Antibody variants against the KH domain of polyribonucleotide nucleotidyltransferase

The surface covered by this antibody Fv consists of a short glycine-rich loop, the helices on either side of it and the edge of a neighbouring strand. It belongs to the KH domain of polyribonucleotide nucleotidyltransferase from Acholeplasma laidlawii. All structures and outcomes here are computed with a structural model, so they are plausible but untested by experiment.

Target sequence: PKVKMIRINPDKIRDVIGAGGKIITQIIEDHNNVKIDIEQDGRVFIMHTDSAWLNKTAAYIESLVREA

Starting design: VH: QVQLVQSGAEVKKPGSSVKVSCKASGYTINDYYISWVRQAPGQGLEWIGGILPMYDYVNYNAKFQGRVTITVDKSTTTAYMELSSLRSEDTAVYFCARNNPKRREHGMDVWGQGTTVTVSS VL: DIQMTQSPSSLSASVGDRVTITCKASQSINNDLAWYQQKPGKAPKFLIYAASNLASGVPDRFSGSGSGTDFTLTISSLQPEDFATYFCQQYYSEPFTFGQGTKLEIK

Predicted starting complex, target first:
């Protein structure tokens, strides 16, 4: 498997996880079962055998947590 | 077989604390959101809070914020809910319930049997 | 917080009847709604998720519909085992909230 790491604002972790975990579950299902690990300091590790899915997932999460 | 088994009934005095356990078996506890819900005698259901253990993600109903702590011990596959500063209105049956975030089936599909907590002087 | 209001609070019906229970959310919850059945002394039993999908093992006489704020649970032909209290629950946002319940009694 290949690994990509991105950093997000720790205060935005809840936006990635969502109520009851429904957002993170949606992300995983929509991105070919990528594995996502989130650390309390805002590091997000994305793991998949296909780097295209890593890149798509990273871009989606960054857009989800983007601030103006 | 997926199962949630809770600790036994408790009788507590006002001002004390109670810690209810919820032992999970038949599935990977780390992967599922666990909610705690209570039901006072003759009343409806009230969500207390929940935890998604994989991400250490915990949320509490503001009504209980400051009095409740929800944790999971992954080595024993057991979730806990501790409620402090107990009052008589905290007398209720306390349930743990599993949500399945991986299937977009976010209903509480498996429930523990319930733990009766009675707060009386 | 999202308030869930069920109607009616109770109803009496006979075996074979068609019954409908409604649930109204104080704001749009899309289709993030579940229904549960509870018998006295028991934990709630999961019936419906996403407003209209039957949970595993639930008989097809149960159905759900609605989106946004107005939802219904229908039992097409009541059976003796269906006499219970029914709750709707939103999972659109935390805190998750339940309707006050509808007690379905035998006539």
């Amino acid at each position: 498997p290949k690994v990509k790491m991105i950093r997000i604002n720790p205060d935005k972790i809840r936006d990635v996880i969502g109520a009851g975990g429904k957002i993170i579950t949606q992300i995983i299902e929509d991105h070919n079962n990528v594995k996502i690990d989130i650390e309390q300091d805002g590091r997000v590790f994305i793991m998949h055998t296909d780097s295209a899915w890593l890149n798509k997932t990273a871009a989606y999460i960054e857009s989800l947590v983007r601030e103006a | 077989q997926v199962q949630l088994v809770q600790s036994g009934a408790e009788v507590k005095k006002p001002g004390s604390s109670v810690k209810v356990s919820c032992k999970a078996s038949g599935y990977t506890i780390n992967d599922y959101y666990i909610s705690w819900v209570r039901q006072a005698p003759g009343q409806g259901l009230e969500w207390i809070g929940g935890i998604l253990p994989m991400y250490d993600y915990v949320n509490y109903n503001a009504k209980f914020q400051g009095r409740v702590t929800i944790t999971v011990d992954k080595s024993t596959t057991t979730a806990y809910m501790e409620l402090s500063s107990l009052r008589s209105e905290d007398t209720a049956v306390y349930f743990c319930a599993r949500n399945n975030p991986k299937r977009r089936e976010h209903g509480m599909d498996v429930w523990g049997q319930g733990t009766t907590v009675t707060v009386s002087s | 917080d999202i308030q869930m209001t069920q109607s009616p609070s109770s109803l009496s019906a006979s075996v074979g009847d068609r019954v409908t229970i409604t649930c109204k959310a104080s704001q749009s919850i899309n289709n993030d709604l579940a229904w549960y059945q509870q018998k006295p002394g028991k934990a709630p039993k999961f019936l419906i998720y996403a407003a209209s999908n039957l949970a595993s093992g639930v008989p097809d006489r149960f159905s759900g519909s609605g989106s946004g704020t107005d939802f219904t649970l229908t039992i097409s032909s009541l059976q003796p085992e269906d006499f219970a209290t029914y709750f709707c629950q939103q999972y659109y946002s935390e805190p998750f909230t339940f309707g006050q319940g509808t007690k379905l009694e035998i006539k």

Numbering runs sequentially along each chain, with no antibody scheme applied. Binder residues are marked VH or VL, and unmarked residues belong to the target. Each trial is made from and compared with the parent sequence, meaning the best design up to that point.

What happens with VH Lys102→Arg, where the CDR-H3 lysine only grazes Thr25 and Glu29 on a target helix? The variant performs on a par with the parent sequence in silico and is not kept. Arginine brushes Glu29 alone, so one long, positive side chain seems to serve as well as another here.

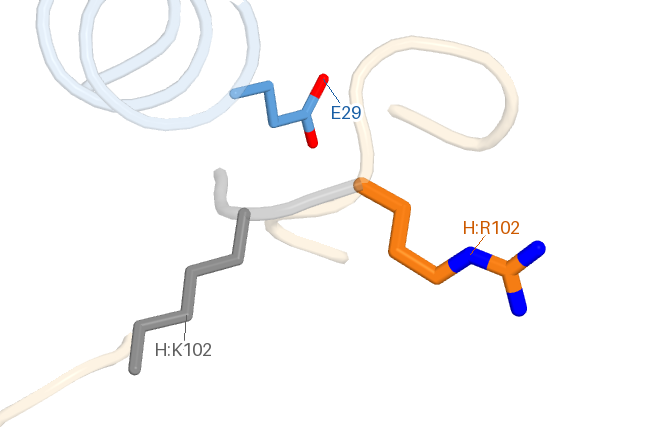
VH Lys102→Arg beside target Glu29, with the old binder laid onto the new pose, the old side chain gray, the new one orange and the target blue. Only one of the repeated predictions is pictured each time, with dashes for its possible hydrogen bonds; some don't hold up in repeat predictions, and the text doesn't count them.

How does VH Tyr55→Thr/Tyr57→Phe/Arg104→Ser fare? In CDR-H2, VH Tyr55 rests against Ile17, Ile24 and Ile38 and hydrogen-bonds to the Ile36 backbone, while VH Tyr57 lies on Arg14 and Ile17. VH Arg104 in CDR-H3 has no lasting contact. The combination underperforms in silico and is dropped.

Threonine keeps Ile17 and Ile38 but loses Ile24 and the hydrogen bond, phenylalanine adds Ile13, and serine stays unengaged. Elsewhere, VH Met54 meets Ile28 and VH His106 bonds to the Gly20 backbone. Taking a large ring off the isoleucines may outweigh these gains, although the changes cannot be judged separately.

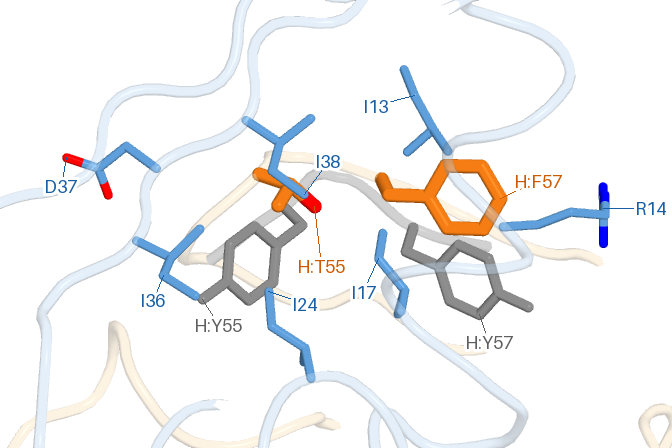
VH Tyr55→Thr/Tyr57→Phe with target Ile13, Arg14, Ile17, Ile24, Ile36 and Ile38.

What follows from VL Glu94→Arg? This CDR-L3 glutamate sits against Ala19 and hydrogen-bonds to the backbone of Gly20 in the target loop. In silico, the variant underperforms by a wide margin, and glutamate stays. The arginine variant cannot be placed reliably, so its contacts are unknown. A carboxylate can accept a hydrogen bond from a backbone NH whereas an arginine side chain cannot, which may explain the loss.

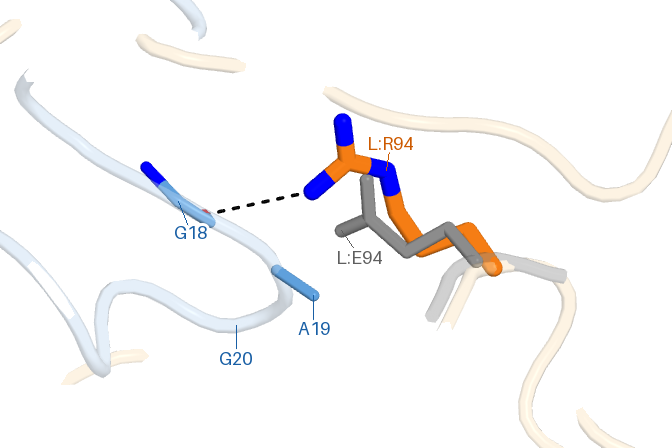
VL Glu94→Arg near target Gly18, Ala19 and Gly20.

What does VH Asn99→Phe do, at a CDR-H3 position where asparagine has no stable hold on the target? It outperforms the parent sequence in silico and is carried forward. The ring settles against Gly20 and Lys22. Around it, VH Tyr57 gains a hydrogen bond to the Gly18 backbone, VH Asn59 gains one to Arg14, and VL Tyr91 closes onto Lys22, while VL Phe96 leaves Gly20. Glycine leaves its backbone exposed and lysine has a long hydrocarbon stem, so a flat, nonpolar ring probably complements both.

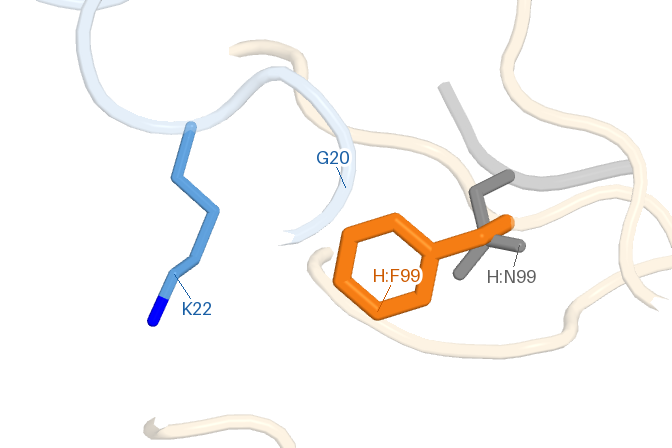
VH Asn99→Phe with target Gly20 and Lys22.

What is the effect of VH Tyr57→Trp/Phe99→Thr/Lys102→His? VH Tyr57 touches Arg14 and Ile17 and bonds to the Gly18 backbone, VH Phe99 covers Gly20 and Lys22, and VH Lys102 skims Thr25 and Glu29. This set underperforms heavily in silico and is discarded.

Tryptophan adds Ile13 but lacks the Gly18 bond, and threonine makes no lasting contact. Histidine lies against Thr25 and Glu29, hydrogen-bonding to the latter. VH His106 and VL Tyr91 stop packing against Lys22, and VH Asn59 loses its bond to Arg14. Uncovering Gly20 and Lys22 is a plausible cause, but this trial isolates no single change.

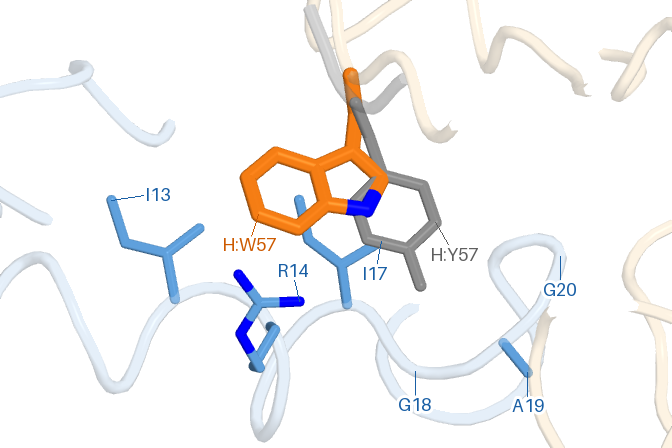
VH Tyr57→Trp with target Ile13, Arg14 and Ile17 through Gly20.

How does VH Lys102→Arg behave with VH Phe99 in place? The lysine still makes only glancing contact with Thr25 and Glu29. The result in silico is level with the parent sequence, which stands. Arginine touches the same pair just as lightly, apparently adding nothing.

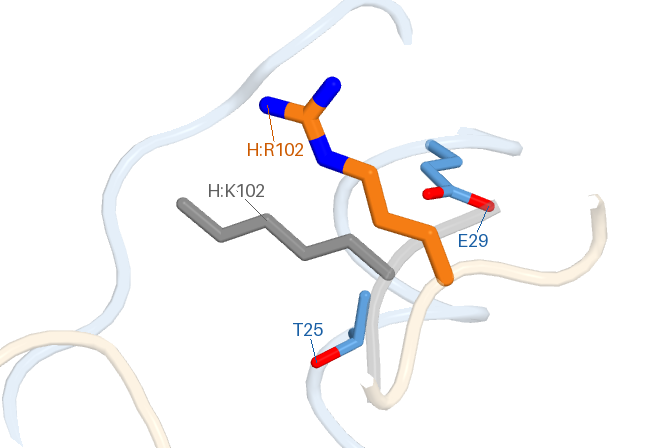
VH Lys102→Arg beside target Thr25 and Glu29.

What comes of VH His106→Val, which replaces a CDR-H3 histidine lying against Lys22? The variant outperforms in silico and becomes the parent sequence. Valine has no persistent target contact in this model, and VH Phe99 loses its contact with Lys22, but VH Arg103 forms a salt bridge with Glu29. The valine's own contacts do not explain the gain. A smaller, branched side chain may let the loop settle differently against the helix.

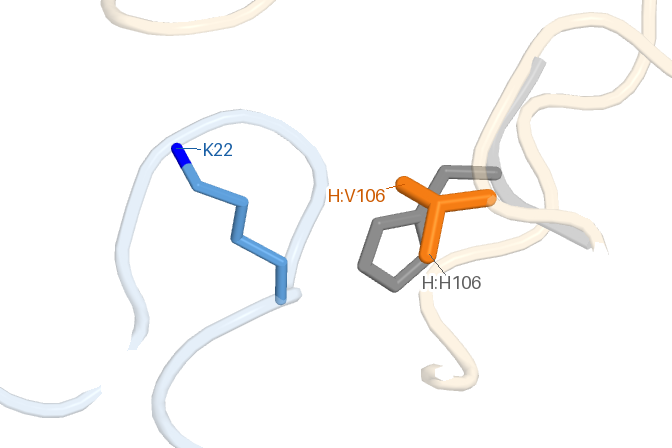
VH His106→Val with target Lys22.

And what of VH Lys102→Arg alongside VH Val106, now that the lysine rests on Thr25? Once more the two designs are about equal in silico, and lysine is retained. Arginine only skims Thr25 and Glu29, forming no salt bridge that might set it apart.

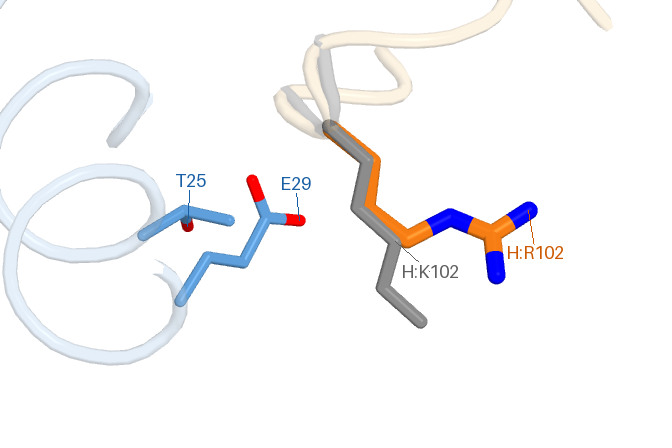
VH Lys102→Arg near target Thr25 and Glu29.

How does the design respond to VH Arg104→Asp, a charge reversal at a CDR-H3 residue with no regular partner on the target? It roughly matches the parent sequence in silico, and the change is set aside. Aspartate finds no partner either, which suggests that charge matters little at this position.

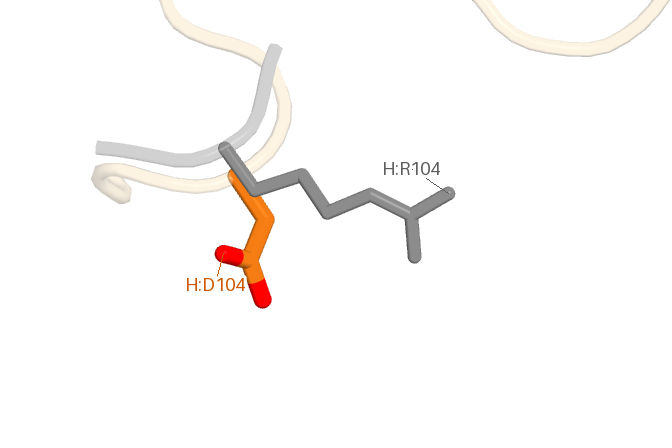
VH Arg104→Asp, with no target residue close enough to be drawn.

What does VH Thr28→Asn bring, in a part of CDR-H1 where threonine stays clear of the target? Performance in silico is essentially unchanged, so the parent sequence remains. Asparagine also stays clear, and this exchange of small polar residues is probably too remote to matter.

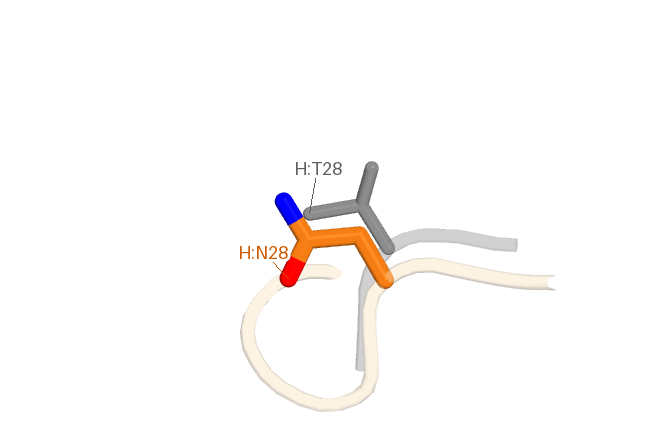
VH Thr28→Asn, with no target residue within drawing range.

What happens with VH Pro101→Leu, where the CDR-H3 proline sits against Lys22 and Thr25? The variant underperforms sharply in silico, and proline is kept. Leucine touches both residues and Gly21 as well, while VH Arg103 loses contact with Gln26. Proline restricts the backbone and may hold the loop in a useful shape that the bulkier, more flexible leucine disturbs. Touching more residues need not mean fitting better.

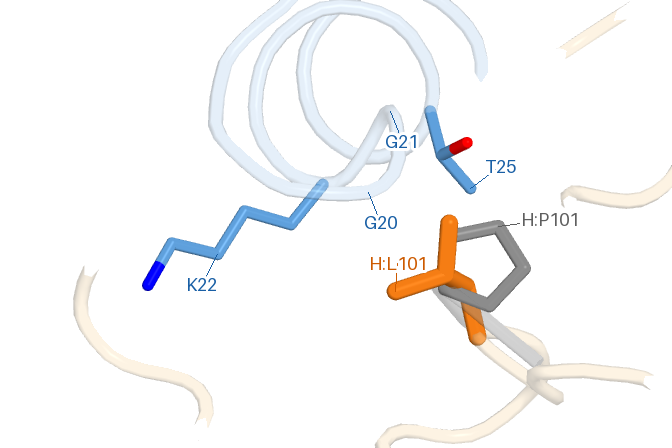
VH Pro101→Leu with target Gly20, Gly21, Lys22 and Thr25.

How does VH Thr28→Asn/Tyr33→Ala/Lys102→Arg fare? VH Thr28 is away from the target, VH Tyr33 in CDR-H1 lies on Gly20, and VH Lys102 rests on Thr25. Together the changes outperform the parent sequence in silico, and all three are carried forward.

Asparagine remains unengaged, alanine just reaches Gly20, and arginine keeps Thr25. The larger differences are in CDR-H2, where VH Leu52 now meets Gly20 and Gly21, and VH Tyr57 gains Ile13 while losing its Gly18 bond. VH Tyr55 gives up Ile38 and its bond to Ile36. Removing the ring at VH position 33 may make room for the target loop to approach VH Leu52. The other two changes are each neutral alone, which fits that reading, but alanine is not tested alone, so the gain belongs to the combination.

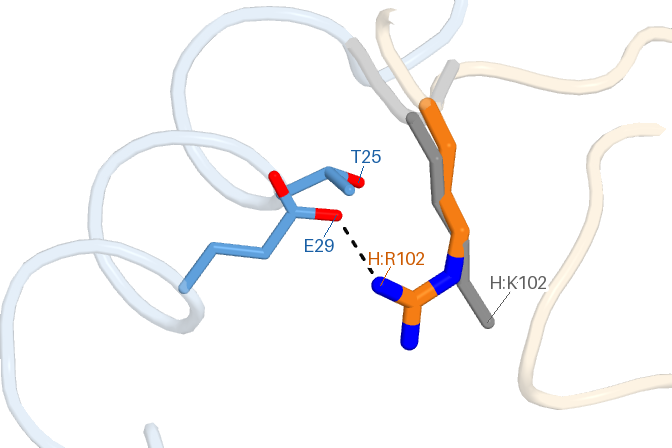
VH Lys102→Arg, one of this trial's changes, with target Thr25 and Glu29.

What is the effect of VL Tyr92→Phe, which takes the hydroxyl from a CDR-L3 ring that only brushes Ala19 and Lys22? In silico there is little to choose between the two, and tyrosine stays. Phenylalanine makes the same faint contacts, so the hydroxyl appears dispensable.

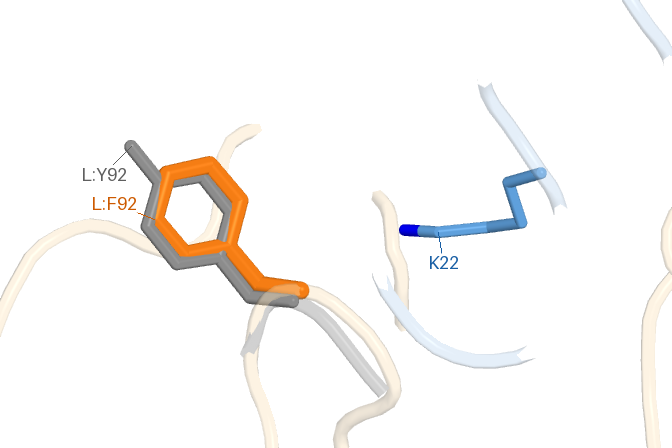
VL Tyr92→Phe beside target Lys22.

What about its neighbour, with VL Tyr91→Asp? This tyrosine leans on Lys22 and hydrogen-bonds to it through its own backbone. The variant comes out about even with the parent sequence in silico and is not adopted. Aspartate preserves the backbone bond and replaces the packing with a salt bridge to Lys22, while VH Arg103 loses a salt bridge with Asp30. Gains and losses may cancel, particularly as pairing charges carries the cost of stripping water from them.

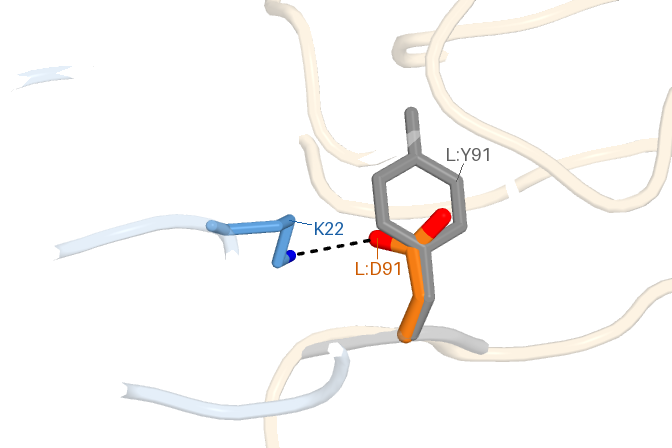
VL Tyr91→Asp with target Lys22.

What follows from VH Leu52→Tyr, where the CDR-H2 leucine covers Gly20 and Gly21? The design underperforms greatly in silico, so leucine remains. Tyrosine holds only Gly21, and VH Tyr57 loses Ile13. VH Tyr55 recovers Ile38 and its Ile36 bond, and the VL Tyr92 backbone bonds to Lys22, yet these do not compensate. The longer ring probably prevents a close fit over the glycine pair.

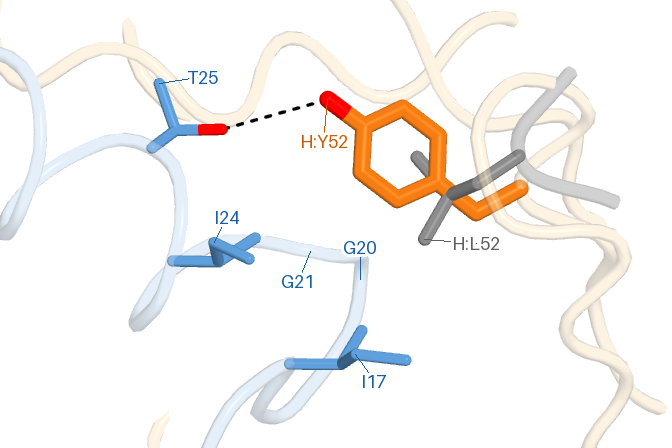
VH Leu52→Tyr with target Ile17, Gly20, Gly21, Ile24 and Thr25.

How does VL Tyr92→Gln compare, given the tyrosine's light touch on Ala19 and Lys22? It neither outperforms nor underperforms appreciably in silico, and the parent sequence stands. Glutamine grazes the same residues, suggesting that even the aromatic ring is optional here.

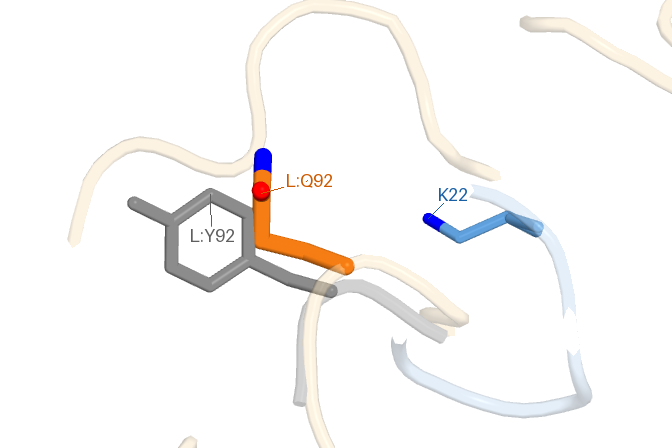
VL Tyr92→Gln beside target Lys22.

What does VH Phe99→Trp do, where phenylalanine lies against Gly20 and Lys22 in the current parent sequence? It underperforms in silico, and phenylalanine is retained. Tryptophan covers Gly20 and hydrogen-bonds to its backbone, and VL Tyr92 gains a backbone bond to Lys22. However, neither tryptophan nor VL Tyr91 packs against that lysine. The site seems to suit a ring of moderate size, with asparagine and threonine falling short and the larger indole upsetting the fit around Lys22.

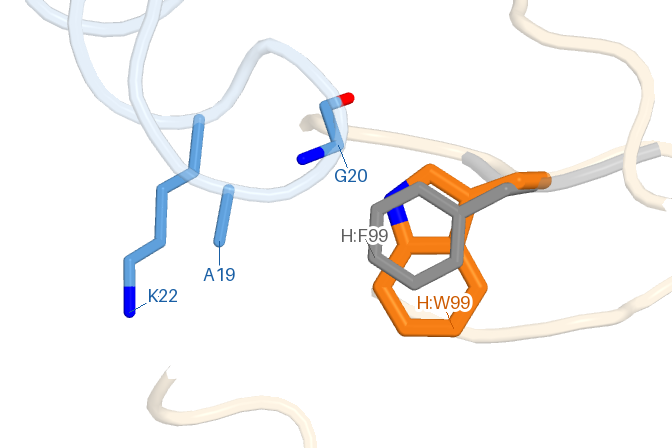
VH Phe99→Trp with target Ala19, Gly20 and Lys22.

What comes of VH Tyr57→Trp on its own, where tyrosine spans Ile13, Arg14 and Ile17? The variant keeps pace with the parent sequence in silico without replacing it. Tryptophan spans the same residues, so this helix face appears to accept either ring. That hints that tryptophan is not the main fault in VH Tyr57→Trp/Phe99→Thr/Lys102→His, although the parent sequence differs between the two trials.

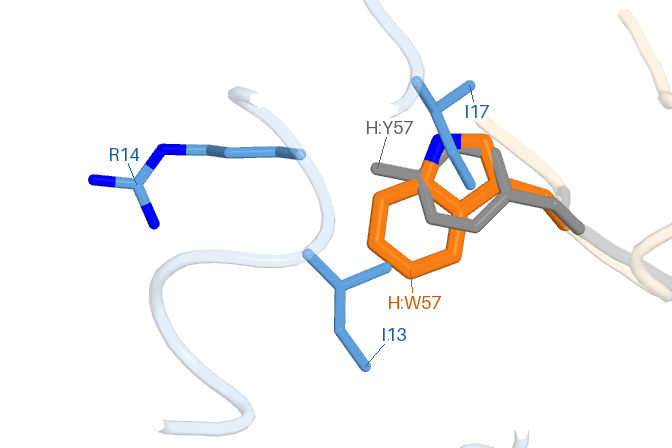
VH Tyr57→Trp with target Ile13, Arg14 and Ile17.

The best design overall carries VH Thr28→Asn/Tyr33→Ala/Asn99→Phe/Lys102→Arg/His106→Val, with VL unchanged. It far outperforms the starting design in silico, and its interface is predicted with confidence.

Final design: VH: QVQLVQSGAEVKKPGSSVKVSCKASGYNINDYAISWVRQAPGQGLEWIGGILPMYDYVNYNAKFQGRVTITVDKSTTTAYMELSSLRSEDTAVYFCARFNPRRREVGMDVWGQGTTVTVSS VL: DIQMTQSPSSLSASVGDRVTITCKASQSINNDLAWYQQKPGKAPKFLIYAASNLASGVPDRFSGSGSGTDFTLTISSLQPEDFATYFCQQYYSEPFTFGQGTKLEIK

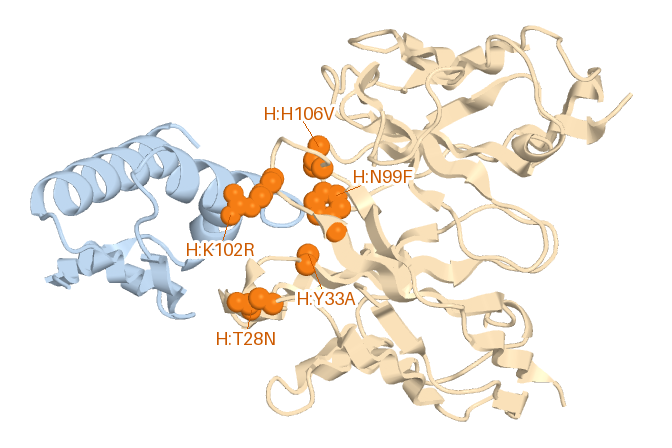
The whole final complex, with the target pale blue, the binder pale orange and side chains that differ from the start shown as orange spheres.

The predictions favor a binder that fits closely around the target's Ala19, Gly20 and Gly21 and encloses Lys22. Leucine at VH 52 and phenylalanine at VH 99 cover the glycines, while VL Glu94 bonds to the Gly20 backbone and joins VL Phe96 against Ala19. In the final model, VH Phe99, VH Val106 and VL Tyr91 line Lys22, and VL Asp32 pairs with its charge. Valine is preferred to histidine at VH 106, and aspartate can stand in at VL 91. Alanine at VH 33 is supported only as part of a combination.

On the helices, the predictions favor aromatic residues at VH 55 and VH 57 over the isoleucines, though VH 55 is never varied alone, and proline at VH 101 against Thr25. VH Arg103 supplies a positive partner for Asp30. VH 28, VH 102, VH 104 and VL 92 tolerate the single changes tried. The changes to avoid are larger rings at VH 52 or VH 99, a small polar residue at VH 99, leucine at VH 101 and arginine at VL 94. Across these models, a snug fit around the glycine loop and Lys22 appears to count for more than an extra hydrogen bond.